# Nanobody mutations against the ribosomal-processing cysteine protease Prp

Target, bacterial Prp: MIRIATNGLTACQITGHAGYAPKGSDIVCAAVTGIWIGLGFSLEAHSDCLIDVKEIDDGYTMTISHPDASSDLLMKAFITSVSVIADSYPKHIKVITS

Starting nanobody, numbered sequentially: QVQLQESGGGLVQAGGSLRLSCAASGTGFIILHMGWYRQAPGKERELVAGITSRGSAAYADSVKSRFTISRDNAKNTVYLQMNSLKPEDTAVYYCAALVFRGPFRLYWGQGTQVTVSS

In silico complex, binder last:
Amino acid sequence: MIRIATNGLTACQITGHAGYAPKGSDIVCAAVTGIWIGLGFSLEAHSDCLIDVKEIDDGYTMTISHPDASSDLLMKAFITSVSVIADSYPKHIKVITS
Amino acid sequence: QVQLQESGGGLVQAGGSLRLSCAASGTGFIILHMGWYRQAPGKERELVAGITSRGSAAYADSVKSRFTISRDNAKNTVYLQMNSLKPEDTAVYYCAALVFRGPFRLYWGQGTQVTVSS
Repeated sequence: MIRIATNGLTACQITGHAGYAPKGSDIVCAAVTGIWIGLGFSLEAHSDCLIDVKEIDDGYTMTISHPDASSDLLMKAFITSVSVIADSYPKHIKVITS
Repeated sequence: QVQLQESGGGLVQAGGSLRLSCAASGTGFIILHMGWYRQAPGKERELVAGITSRGSAAYADSVKSRFTISRDNAKNTVYLQMNSLKPEDTAVYYCAALVFRGPFRLYWGQGTQVTVSS
């Protein structure tokens, strides 16, 4: 199961694996990975925030310092996107907002 | 892969200035923003300043107006001009770069010591 934890605006963590299909054929993992990459490049292109990315045991954390209105909107868009995937694959993805 | 090399650290008296430099080298990656972090003994590493590939800069409140970050994209080099240095600025300063080569990853330099004597 992929676990996505977020405070809503300035931090998110992705851990685990979807376990939907074998590596290379897991469309659930691919969808989440694409949304994650899109977030990182969109923050760089469309906001003046700074991103700290840390590798952890089975995933990544992303923390936004100096957030702005654009980074707030982009984080909301990210959460919406991964929540839609989680609703479609509830046994494979969980989104946790604190 | 990506290698970050800091230079320009040293010992300086309070009120003095230093300029740090950090050059990124390697191939097969996209460099997004670059920045500087610092770690004082017994403390956690903290962001000092960052600059986007578009030249937009952000600073920690404790260094605002005293430090200036700049960037030369042609050289993949980031600079930190540190003015009006205080003893509380004493730390190891680390260059960092957000890099994409499949995953996003923050790469770190080895660190350069800055010591500000009173």

Nothing here was measured at the bench: all structures and effects on binding are computed predictions.

## R to L at position 54

In the nanobody's CDR2, R54 formed a salt bridge with target D48 and hydrogen-bonded to the backbone of target E44 and S47. Replacing it with leucine was predicted to diminish binding. The model could not place this variant reliably, probably because leucine offers neither charge nor side-chain hydrogen bonds to this polar site. The starting design remained the running best.

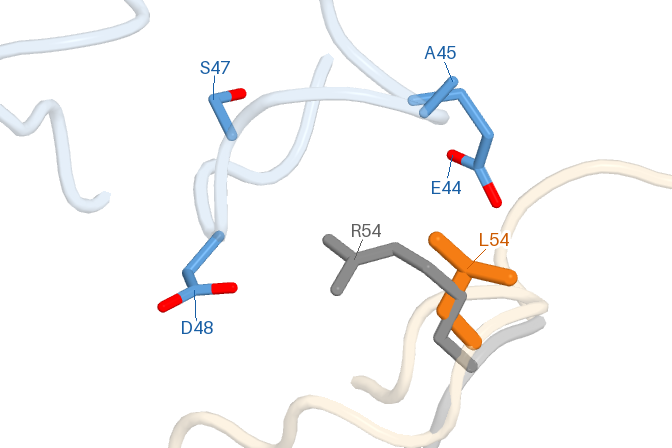
R to L at position 54 near target E44, A45, S47 and D48, with the old side chain gray, the new one orange and target residues blue. The close-ups each come from a single predicted structure, whose polar contacts are dashed; the text goes by what most predictions agree on, which may be fewer bonds.

## Y to N at position 59

Y59, also in CDR2, only grazed target H66. With asparagine there, predicted binding was essentially unchanged, and the mutation was not kept. N59 brushed the same histidine, suggesting that the aromatic ring had contributed little.

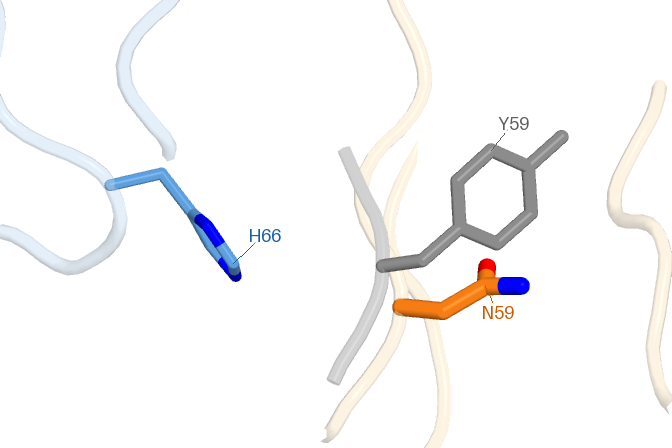
Y to N at position 59, beside target H66.

## P to V at position 103

CDR3 residue P103 made only marginal contact with target Y60. A valine in its place was predicted to boost binding. V103 rested against the tyrosine, and its branched, nonpolar side chain probably covered that ring better than proline had. This variant became the running best.

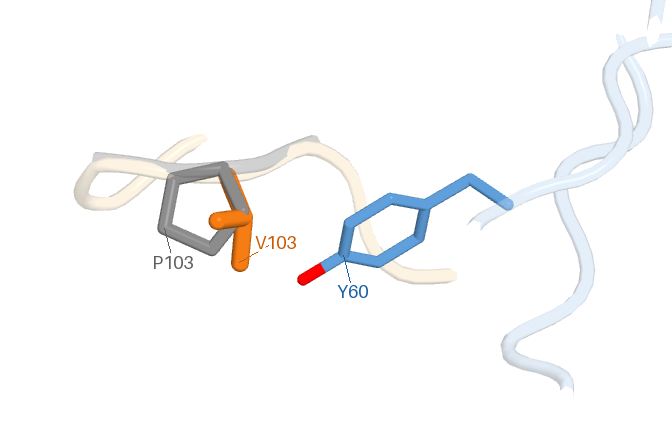
P to V at position 103, beside target Y60.

## T to G at position 52

T52 in CDR2 lay at the fringe of target E44, D48, C49 and L50. The mutation to glycine diminished predicted binding and was dropped. G52 retained only a faint contact with E44, and the nanobody's R54 lost its hydrogen bond to the E44 backbone. Threonine may have steadied the loop that presents the arginine.

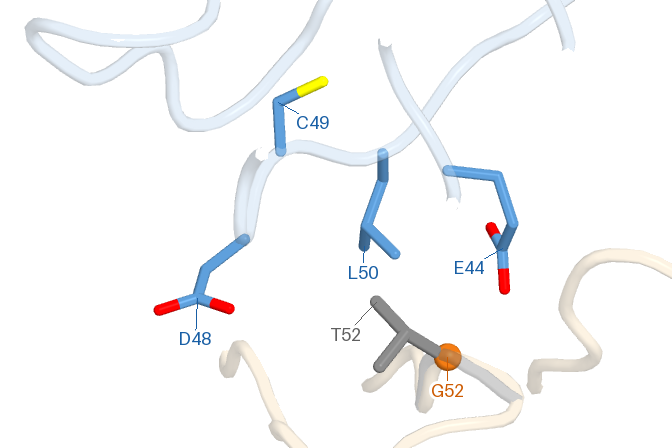
T to G at position 52, with target E44, D48, C49 and L50.

## R to M at position 54

In the running best, R54 paired with target D48, leaned on A45 and hydrogen-bonded to the backbone of E44, A45 and S47. Methionine was predicted to diminish binding, so arginine stayed.

M54 merely skimmed E44 and A45. Elsewhere, nanobody H33 gained a backbone hydrogen bond to target E44, and nanobody F104 reached target M62, but these apparently could not make up for arginine's polar interactions.

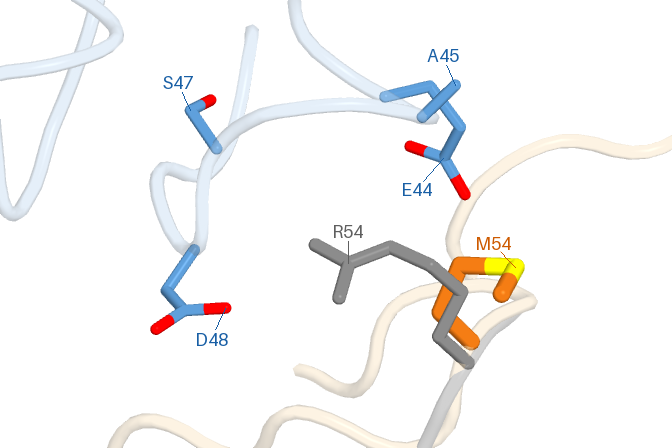
R to M at position 54, with target E44, A45, S47 and D48.

## F to R at position 104

F104 in CDR3 nestled against target helix residues W36, I37, G40 and F41, plus strand residue V53. Arginine here was predicted to diminish binding sharply and was rejected. No dependable binding arrangement emerged, plausibly because a charge is costly to bury among nonpolar groups.

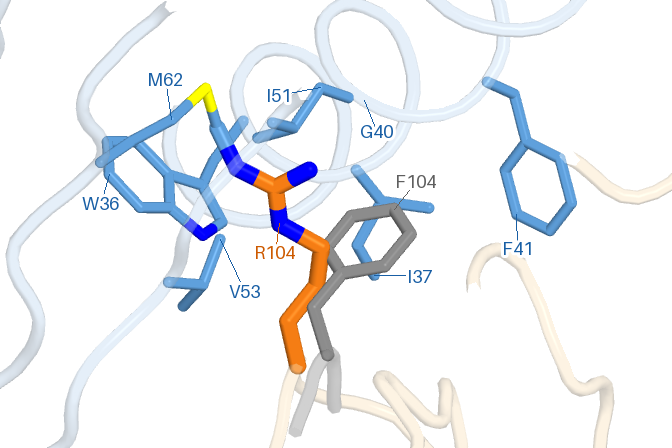
F to R at position 104, among target W36, I37, G40, F41, I51, V53 and M62.

## F to I at position 104

The next variant put isoleucine in place of the same phenylalanine, which spanned target W36, I37, G40, F41 and V53. Predicted binding diminished, and F104 was retained. I104 held on to I37 and G40 only, so hydrophobicity alone seemed insufficient without the reach of a broad ring.

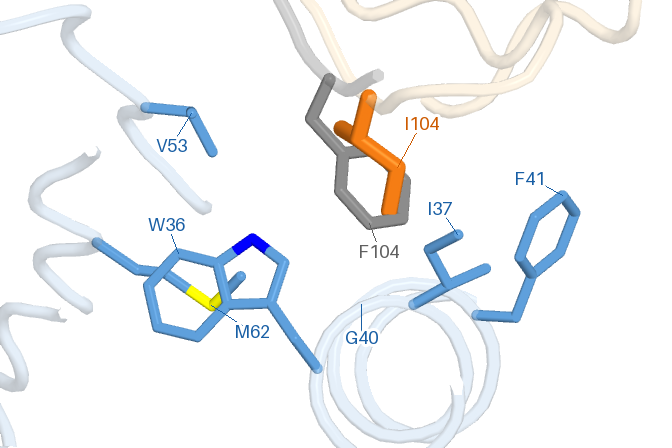
F to I at position 104, among target W36, I37, G40, F41, V53 and M62.

## L to F at position 32

CDR1 residue L32 sat against F41 and E44 on the target helix. Enlarging it to phenylalanine was predicted to diminish binding, leaving the running best as it was.

F32 touched the same residues, but nanobody R54 lost its packing and hydrogen bond with target A45, and nanobody V103 came away from target Y60. The extra bulk may have shifted how the nanobody sat.

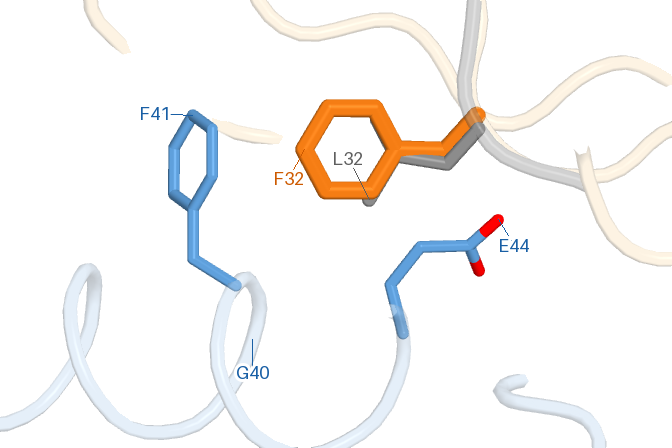
L to F at position 32, with target G40, F41 and E44.

## F to Y at position 100

F100 in CDR3 lay against target I37 and F41. Tyrosine made no appreciable difference to predicted binding and was not adopted. Y100 kept both contacts, suggesting that the ring did the work and the hydroxyl was simply accommodated.

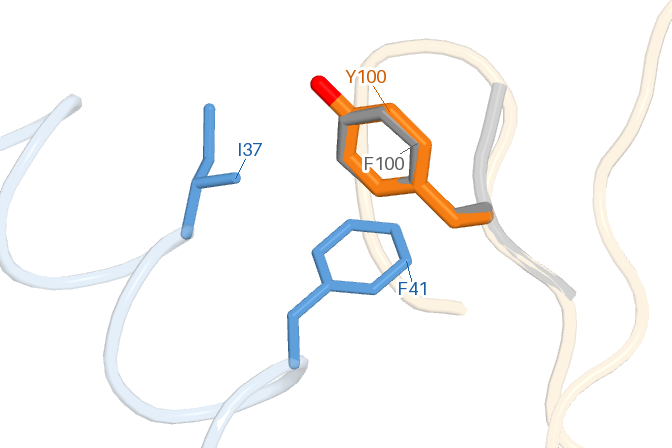
F to Y at position 100, beside target I37 and F41.

## F to A at position 100

Alanine then replaced the F100 ring that covered target I37 and F41. The model predicted greatly diminished binding, and the variant was discarded. Its position on the target was uncertain, presumably because a methyl group left most of this hydrophobic patch uncovered.

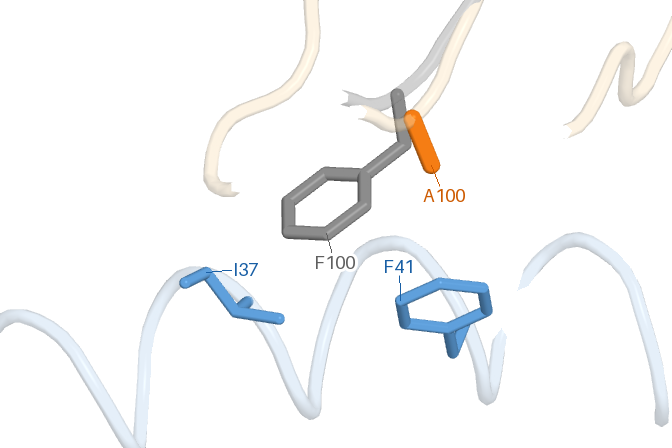
F to A at position 100, beside target I37 and F41.

## F to L at position 100

Leucine was also tried in place of F100, the partner of target I37 and F41. It too was predicted to diminish binding severely and was set aside. The model settled on no convincing complex. Given that tyrosine was tolerated, the site appeared to need a flat aromatic surface, beyond just a nonpolar one.

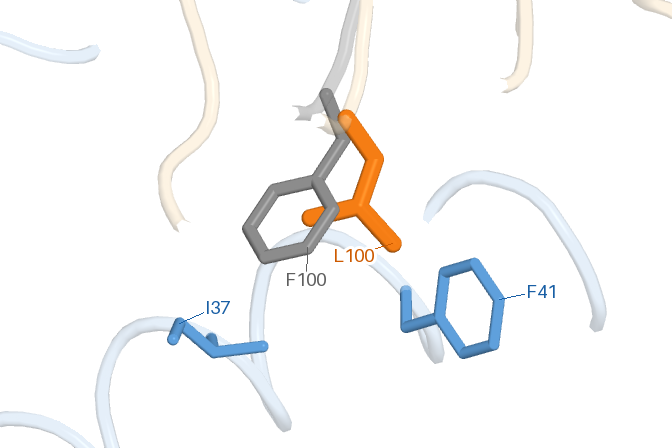
F to L at position 100, beside target I37 and F41.

## L to R at position 98

L98 in CDR3 made hydrophobic contact with I51 and V53 on a target strand. With arginine substituted, predicted binding diminished steeply, so leucine was kept. The variant could not be docked with any certainty, and a long, charged side chain was probably a poor match for these aliphatic neighbors.

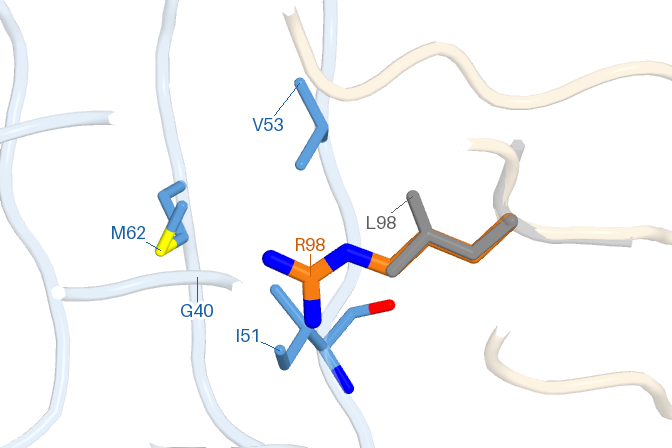
L to R at position 98, with the variant superimposed on the earlier design's pose and target G40, I51, V53 and M62 drawn.

## F to K at position 100

This variant exchanged F100, still resting on target I37 and F41, for lysine. The mutation was predicted to diminish binding drastically and went no further. Again the binding geometry was unresolved. Lysine lacks a ring and brings a charge to a nonpolar patch, in line with the apparent need for an aromatic residue.

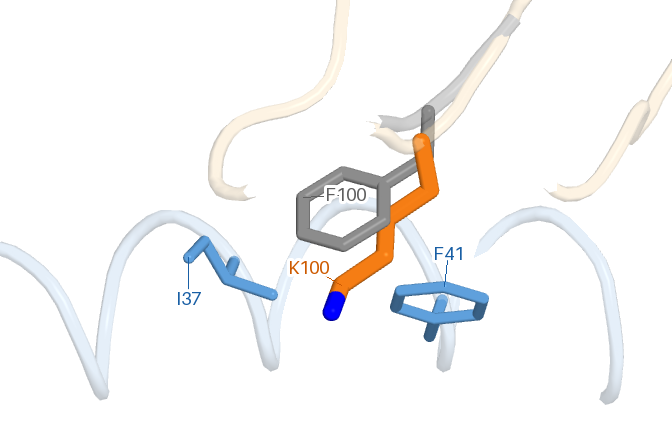
F to K at position 100, beside target I37 and F41.

## H to N at position 33

H33 in CDR1 pressed against target L50 and I51 and hydrogen-bonded to the I51 backbone. Asparagine was predicted to boost binding, and it joined V103 in the running best.

N33 kept the hydrogen bond and the L50 contact but no longer leaned on I51, while nanobody F104 gained contact with target M62. The smaller amide may have satisfied the strand's backbone while letting CDR3 settle closer, though the contacts alone did not establish this.

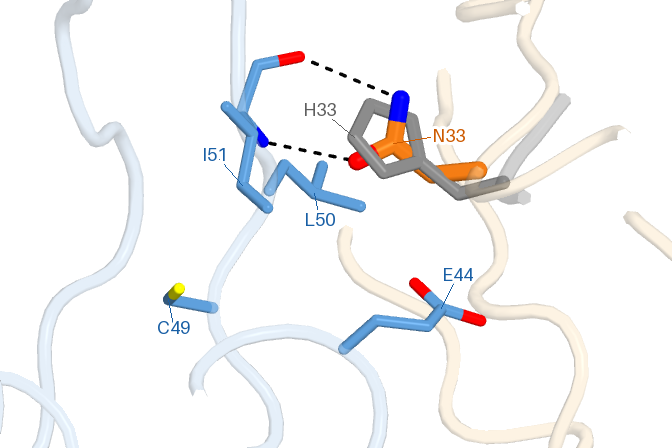
H to N at position 33, with target E44, C49, L50 and I51.

## L to F at position 32, alongside N33

L32 still touched target F41 and E44, and phenylalanine was now tried next to the new asparagine. Once more the mutation was predicted to diminish binding and was not carried forward. F32 added a contact with target G40, but nanobody F104 lost target W36. In both backgrounds, the larger residue seemed to disturb contacts elsewhere.

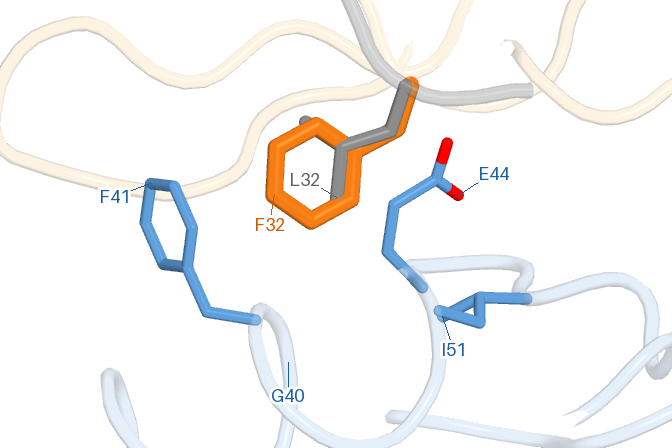
L to F at position 32, with target G40, F41, E44 and I51.

## R to N at position 54

At this stage, R54 had its salt bridge to target D48 and hydrogen bonds to the E44 and S47 backbone. Changing it to asparagine diminished predicted binding, and arginine remained. N54 made only glancing contact with target E44 and A45. Together with the leucine and methionine variants, this suggested that the site called for length and positive charge combined.

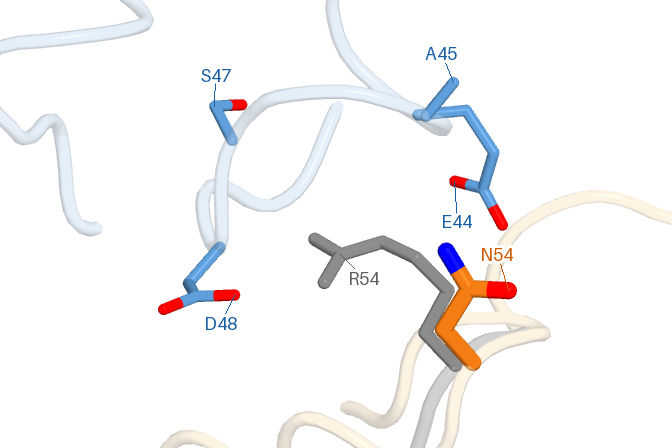
R to N at position 54, with target E44, A45, S47 and D48.

## S to K at position 56

S56 in CDR2 touched target D48 and hydrogen-bonded to it. Lysine left predicted binding about level, and the running best kept its serine. K56 lay against D48 without the hydrogen bond or a salt bridge, so placing a positive charge near an acid did not ensure a useful pairing.

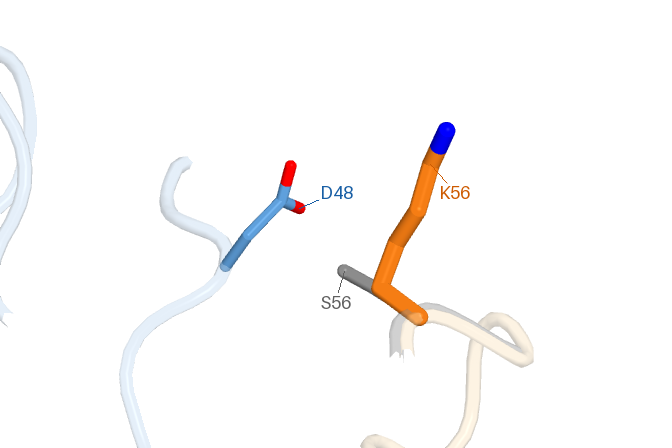
S to K at position 56, beside target D48.

## L to R at position 106

L106 in CDR3 was only just within reach of target D52 and V53. The mutation to arginine was predicted to boost binding, giving a new running best.

R106 lay along D52, formed a salt bridge with it and hydrogen-bonded to the backbone of target I51. These gains probably outweighed the loss of the hydrogen bond from nanobody R54 to the target E44 backbone. Unlike at positions 98 and 104, arginine here had an acidic partner.

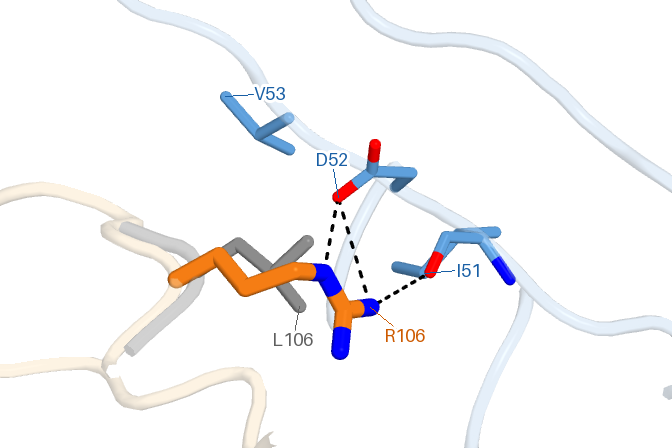
L to R at position 106, with target I51, D52 and V53.

## F to M at position 104

F104 now contacted target W36, I37, G40, F41, V53 and M62. Methionine was predicted to diminish binding and was not kept.

M104 preserved the W36, G40, V53 and M62 contacts but let go of I37 and F41, and target L50 traded nanobody A58 for nanobody L47 as a partner. Like isoleucine, methionine apparently filled only part of the space that the ring had occupied.

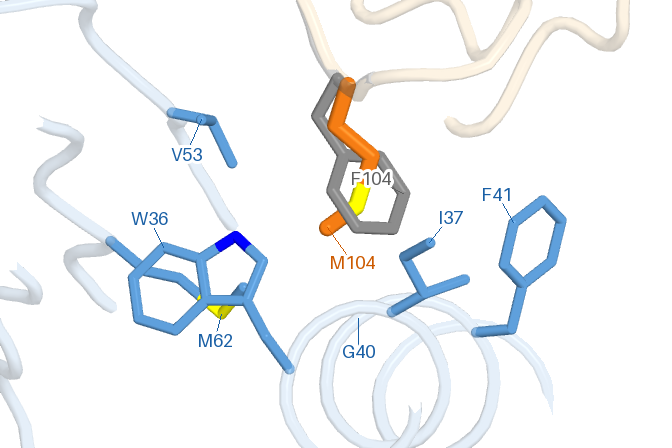
F to M at position 104, among target W36, I37, G40, F41, V53 and M62.

## The final design and what Prp favors

The best design overall combined P to V at position 103, H to N at position 33 and L to R at position 106. It was predicted to bind far better than the starting nanobody, with a confidently modelled interface.

Final nanobody: QVQLQESGGGLVQAGGSLRLSCAASGTGFIILNMGWYRQAPGKERELVAGITSRGSAAYADSVKSRFTISRDNAKNTVYLQMNSLKPEDTAVYYCAALVFRGVFRRYWGQGTQVTVSS

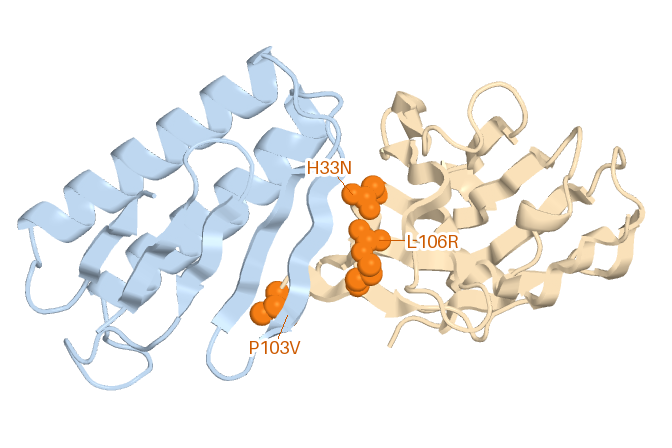
The whole final complex, with the target pale blue, the nanobody pale orange and the side chains that differ from the start as orange spheres.

The predictions favored a hydrophobic core built on CDR3. Nanobody position 100 needed an aromatic ring, F or Y, over target I37 and F41. Position 104 did best with phenylalanine between the target's helix and strand residues. Around them, the model preferred L98 against target I51 and V53, V103 against target Y60, and L32 against target F41 and E44.

Around that core, the predictions favored polar side chains with specific partners: nanobody R54 with target D48 and the nearby backbone, R106 with target D52, and N33 with the target I51 backbone. Nanobody S53 and R105 also engaged target E44 and E55, respectively, but were never varied. Positions 56 and 59 tolerated the substitutions tried.

The changes to avoid, according to the predictions, were positive charge at nanobody positions 98, 100 or 104, loss of the ring at 100 or 104, an uncharged residue at 54, phenylalanine's bulk at 32 and glycine at 52.